The binder covers a surface of a bacterial BolA-like protein made up of a helix, a neighbouring strand and the loops beside them. Exposed nonpolar side chains and open backbone groups lie there among several charged residues. The binder is a 94-residue helical miniprotein.

Target sequence: MEFQPLVELIQSNIEDAKVQITDLTGTQNHLGLLVVSDVFSGKMLIAQHQIIMDILKEKLKEEIHAVQIKTLTHEQAKSQGINI

Starting binder sequence: SPYEELAEEILRKKKPDYKTIIFMATSFLHNVEDYDLEELVKNVDVLIRLAMRKDEGKIKNLMKKLKKAKSKEDIKRILRELIEKVEELEREAQ

All structures and effects here are computed rather than measured, each effect resting on a prediction of how good the interface is. Every mutant is made from the parent, meaning the best design so far, and compared with it.

The first mutant is Y35W. Binder Tyr35 sits in the loop after helix 2 and rests against target Leu45. Should the binder carry this edit, its predicted affinity falls sharply. Trp35 still meets Leu45, so the contacts do not explain the drop, though the larger ring may fit poorly here. The starting design remains the parent.

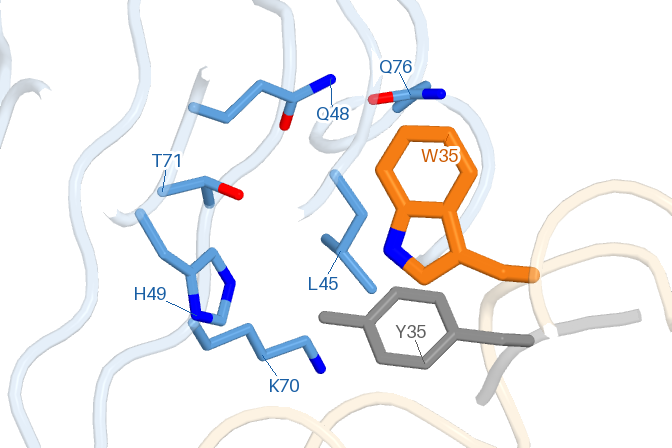
Y35W near target Leu45, His49 and Lys70, with the old side chain gray, the new one orange and target residues blue. In every panel, a dashed line is a polar contact in that particular model; the text follows the consensus of the predictions, so the two can differ.

I10G removes a side chain in binder helix 1 that only grazes target Gln50. According to the structural model, binding is essentially unaffected. Gly10 has no lasting contact with the target, and binder Lys14 loses its packing against Gln50, which suggests that neither contact matters much in this parent. Ile10 stays.

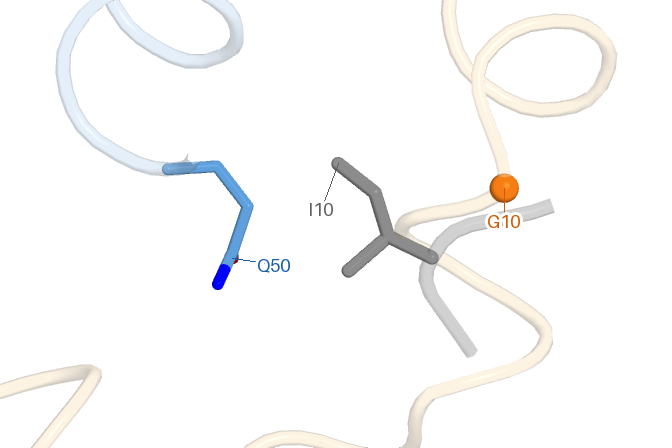
I10G with target Gln50.

D34N changes the end of binder helix 2, where Asp34 lies against target Lys70 and forms a salt bridge with it. This edit tends to worsen modelled binding greatly. Asn34 still touches Lys70 without the bridge, and binder Met24 leaves target His49. The likely cost is losing a polar bond to the lysine with nothing to replace it. The edit is dropped.

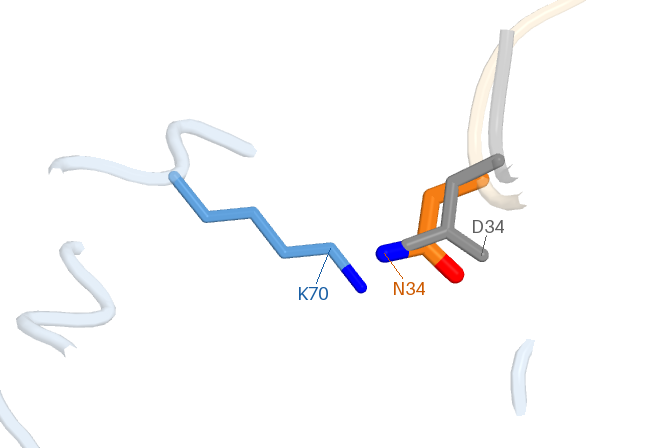
D34N with target Lys70.

T20E alters a threonine early in binder helix 2 that touches target Met53. Should the binder carry glutamate here, its affinity is expected to rise. Glu20 keeps the Met53 contact and forms a salt bridge with target Lys57, while binder Met24 shifts from target His49 to Met53. A charge pair made at comfortable reach seems to outweigh the nearby like charge of target Asp54. This mutant becomes the parent.

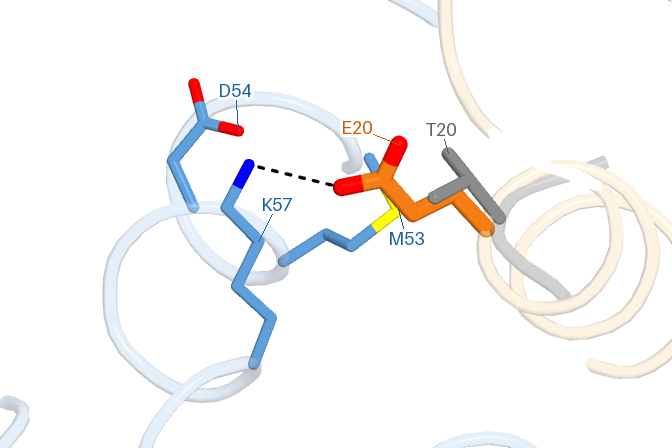
T20E among target Met53, Asp54 and Lys57.

E20V replaces that glutamate, which contacts target Met53 and Lys57 and sits close to Asp54. According to the structural model, valine decreases binding. Val20 holds on to Met53 but cannot pair with Lys57, and binder Met24 returns from Met53 to His49. Relief from Asp54 apparently does not repay the lost salt bridge. Glu20 stays.

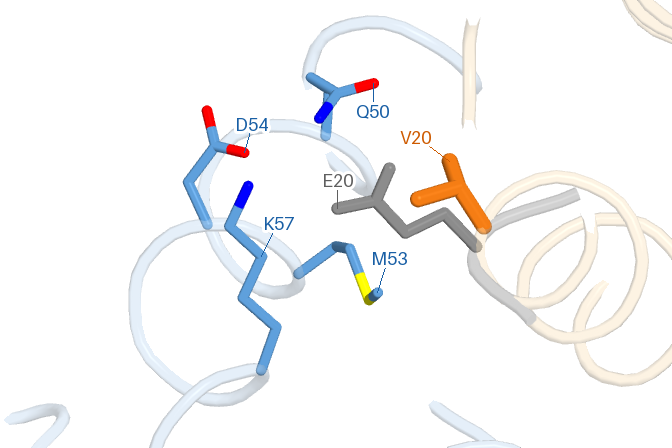
E20V among target Gln50, Met53, Asp54 and Lys57.

N43F lies in binder helix 3, where Asn43 touches target Leu45 and hydrogen-bonds to the backbone of Leu45 and Ile46. The edit tends to make predicted binding far worse. Phe43 leans on both residues, but its ring cannot make those hydrogen bonds, and it probably covers backbone groups that need a polar partner. The parent is unchanged.

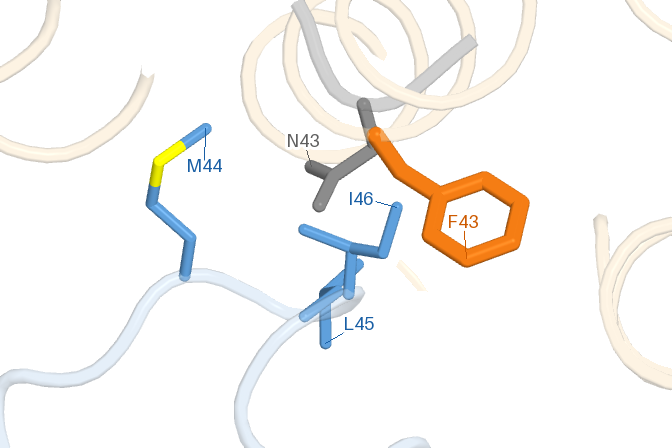
N43F beside target Met44, Leu45 and Ile46.

E20D shortens the binder side chain that meets target Met53 and Lys57, keeping its charge. Should the binder carry aspartate, its computed affinity falls. Asp20 retains both the packing and the salt bridge and is no longer close to target Asp54, so the contacts give no clear reason. Glutamate's extra methylene may allow a better geometry for the same interactions. The parent keeps Glu20.

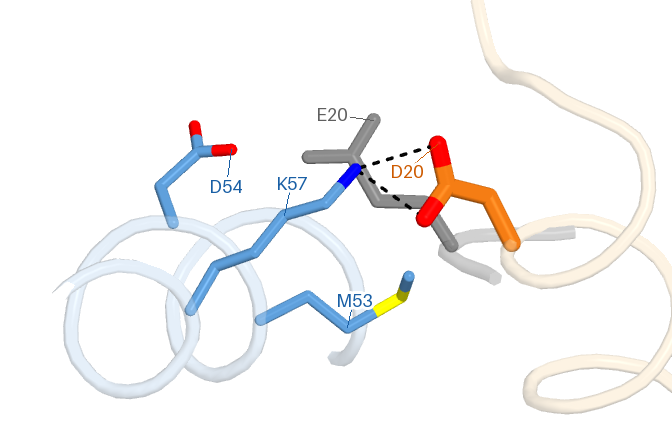
E20D with target Met53, Asp54 and Lys57.

K14F falls in the loop after binder helix 1, where Lys14 lies along target Gln50 and pairs with Asp54. According to the structural model, the edit increases binding. Phe14 gives up the salt bridge and settles against target Ile46, Gln50 and Met53, and binder Met24 regains target His49. Covering this partly nonpolar helix face with a ring is plausibly worth more than the charge pair. K14F joins T20E in the parent.

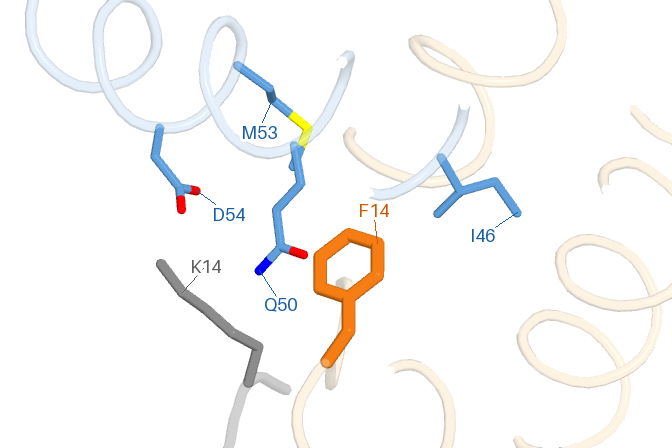
K14F with target Ile46, Gln50, Met53 and Asp54.

Consider Y35I, which puts a branched aliphatic side chain in place of the binder tyrosine on target Leu45. It tends to leave predicted binding alone. Ile35 still touches Leu45. Elsewhere, binder Ile10 reaches target Ala47 and binder Leu47 reaches target Ile46, while binder Phe14 and Asn43 stop packing against Ile46. Set beside the tryptophan result, this suggests that position 35 needs no ring but has limited room. Tyr35 stays.

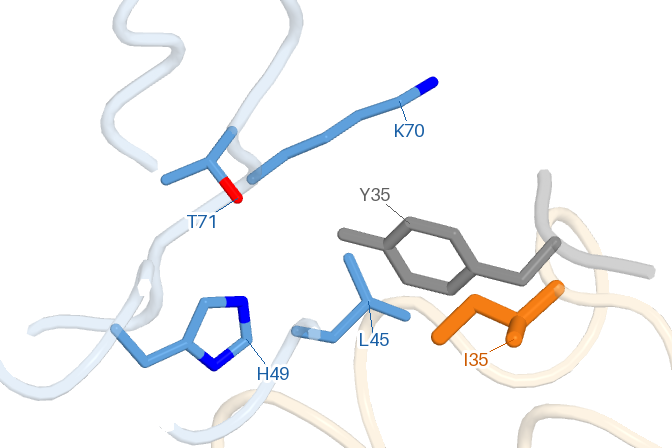
Y35I near target Leu45, His49, Lys70 and Thr71.

M24F/N43D changes two binder helices. Met24 lies against target His49, Gln50 and Met53, and Asn43 touches target Met44, Leu45 and Ile46, bonding to the backbone of the latter two. Should the binder carry both edits, its predicted affinity falls. Phe24 adds Ile46, and Asp43 keeps the backbone bonds but no longer packs against Ile46. Binder Phe14 trades Met53 for target Ala47, and binder Glu39 leaves Leu45. Either the added bulk or the new charge could be responsible. Neither edit is kept.

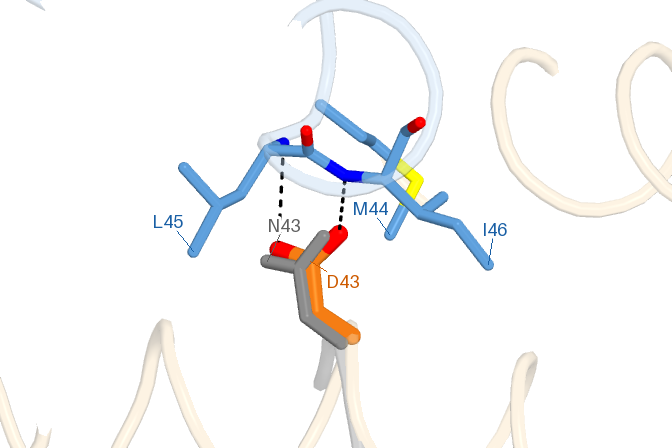
N43D beside target Met44, Leu45 and Ile46.

N43M offers a flexible nonpolar side chain in place of the same asparagine, with its packing and backbone bonds around target Leu45 and Ile46. According to the structural model, binding decreases steeply. Met43 touches only Leu45, and binder Met24 loses target His49 and Gln50, although binder His30 gains a hydrogen bond to target Gln68. As with phenylalanine, the missing backbone bonds are the likeliest cause. Asn43 stays.

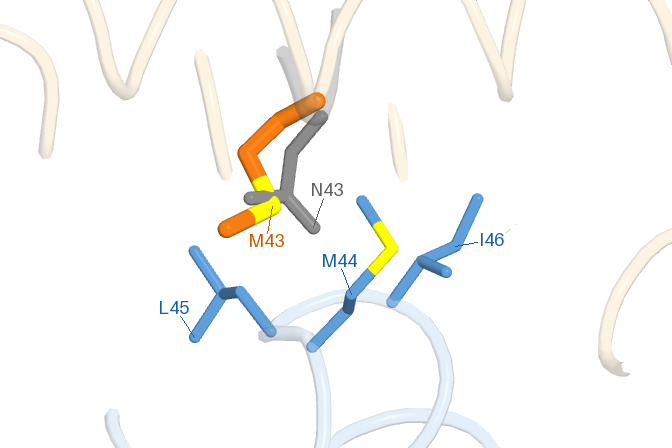
N43M beside target Met44, Leu45 and Ile46.

Consider F23I/S27K, both in binder helix 2. Phe23 contacts target Met53, Ile64 and Ile69, while Ser27 touches Ile69 and hydrogen-bonds to its backbone. The pair tends to worsen modelled binding severely. Ile23 meets only target His65, and Lys27, still touching Ile69, bonds to the backbone of target Val67 instead. Binder Phe14 and Glu20 lose Met53, and binder Lys19 loses its salt bridge to target Glu62, though new contacts form with target Gln68 and Met44. The long lysine may unseat the helix, but the two edits are not separated here. The parent stands.

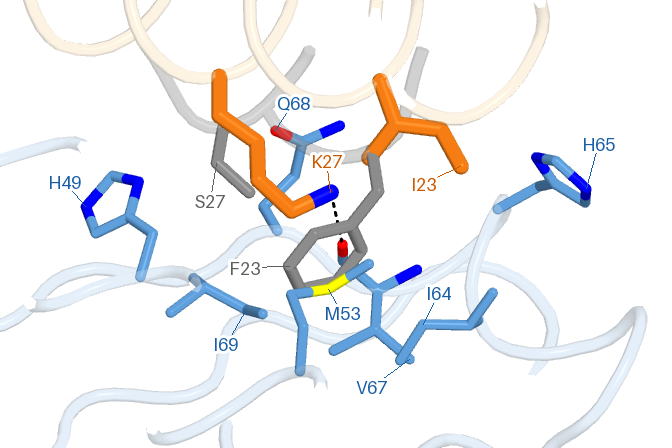
F23I/S27K with target Met53, Ile64, His65, Val67 and Ile69.

F23I/N31F again replaces the binder ring on target Met53, Ile64 and Ile69. It also replaces Asn31 of binder helix 2, which bonds to the Ile69 backbone and touches target Lys70. Should the binder carry this pair, its predicted affinity rises. Ile23 now nestles among target Met53, Leu60, Val67 and Ile69, and Phe31 lies along the strand over Gln68, Ile69 and Lys70. Binder Lys19 exchanges its Glu62 salt bridge for a bond to the Leu60 backbone, and binder Ile10 and Phe14 reach target Ala47. Phe14 loses Met53, and binder Met24 loses target His49. Broader packing on the strand may explain the gain, though neither edit earns the credit alone. Both enter the parent.

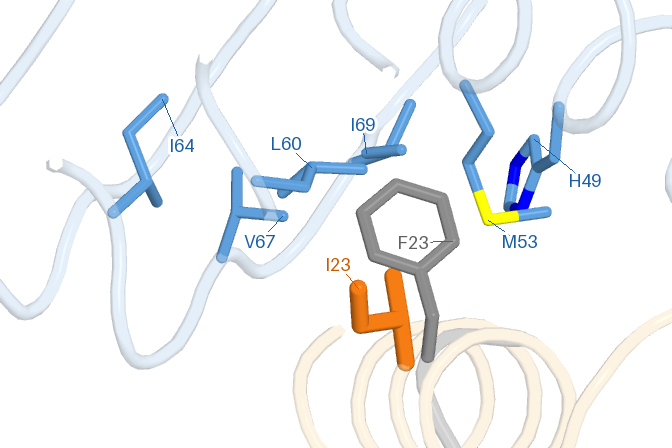
F23I among target Met53, Leu60, Ile64, Val67 and Ile69.

F14Y/M24L makes conservative changes to binder Phe14, now on target Ala47 and Gln50, and binder Met24, now on target Ile46 and Met53. According to the structural model, binding is about the same. Tyr14 contacts Ile46 and Gln50, and Leu24 keeps the methionine's partners and adds target His49. Similar side chains seem to cover this helix comparably well. The edits are not carried forward.

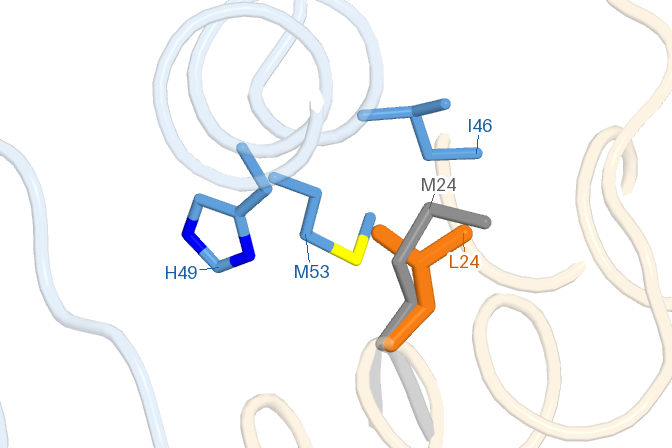
M24L with target Ile46, His49 and Met53.

Consider F28L/D34T in binder helix 2, where Phe28 presses on target Leu45, Ile46 and His49, and Asp34 pairs with target Lys70. Together the edits tend to leave computed binding alone. Leu28 only brushes the ring's former partners, and Thr34 hydrogen-bonds to Lys70. That bond may stand in for the salt bridge, as Asn34 did not, although the different parent and the second edit blur the comparison. The parent is retained.

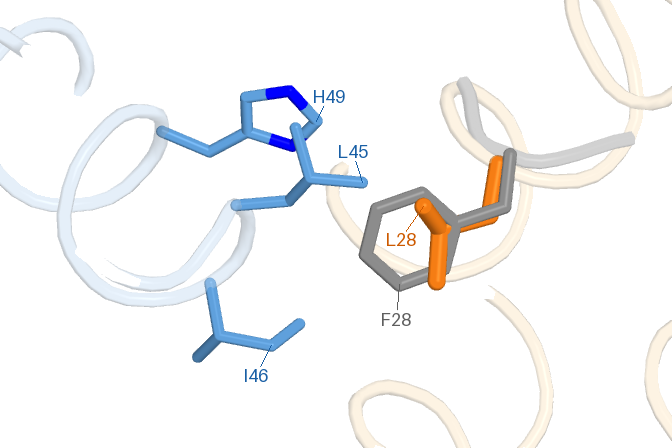
F28L with target Leu45, Ile46 and His49.

M24V/L50D shrinks binder Met24, on target Ile46 and Met53, and puts a charge in place of Leu50 in binder helix 3, which only skims Ile46. Should the binder carry both, its predicted affinity holds steady. Val24 keeps both partners, and Asp50 remains marginal. Binder Phe14, Lys19 and Leu47 pick up target Asp54, His65 and Ile46 respectively, while binder Glu39 leaves target Leu45. A smaller nonpolar residue probably suffices at position 24, and position 50 appears peripheral. Neither edit is kept.

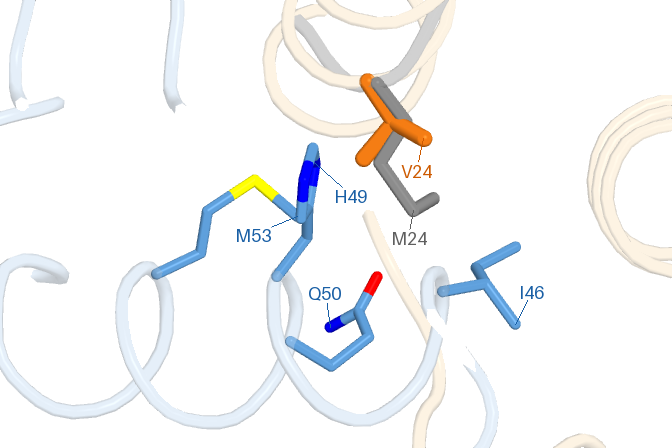
M24V with target Ile46, His49, Gln50 and Met53.

The best design overall is K14F/T20E/F23I/N31F. Its predicted binding is far better than that of the starting design, and its interface is modelled with confidence.

Final binder sequence: SPYEELAEEILRKFKPDYKEIIIMATSFLHFVEDYDLEELVKNVDVLIRLAMRKDEGKIKNLMKKLKKAKSKEDIKRILRELIEKVEELEREAQ

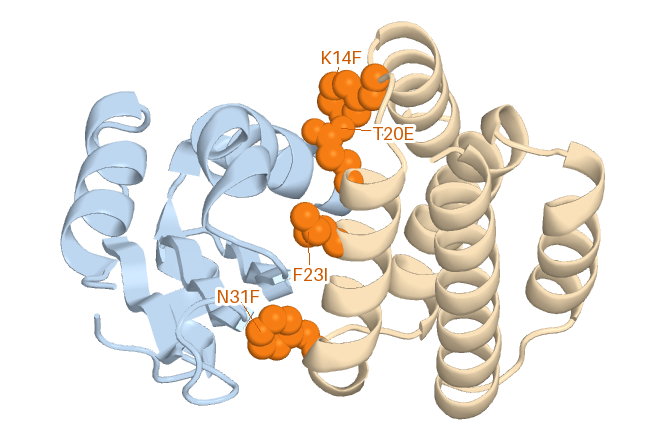
The whole final complex, with the target pale blue, the binder pale orange and side chains that differ from the start as orange spheres.

The predictions favor a binder that combines nonpolar cover of the target's helix and strand with a few well-placed polar bonds. Binder position 43 does best as asparagine, bonded to the backbone of target Leu45 and Ile46. Position 34 appears to need a salt bridge or hydrogen bond to target Lys70, and position 20 prefers glutamate, reaching target Lys57, over aspartate, threonine or valine. For packing, the predictions favor an aromatic ring at binder position 14 over target Gln50, and binder Ile23 together with Phe31 along the strand, with Ser27 bonded to the backbone of target Ile69.

There is more freedom elsewhere on the binder: isoleucine is tolerated at 35, as are leucine or valine at 24 and leucine at 28 within the pairs tried. The predictions weigh against large nonpolar residues at 43, tryptophan at 35, asparagine at 34, and the combinations F23I/S27K and M24F/N43D.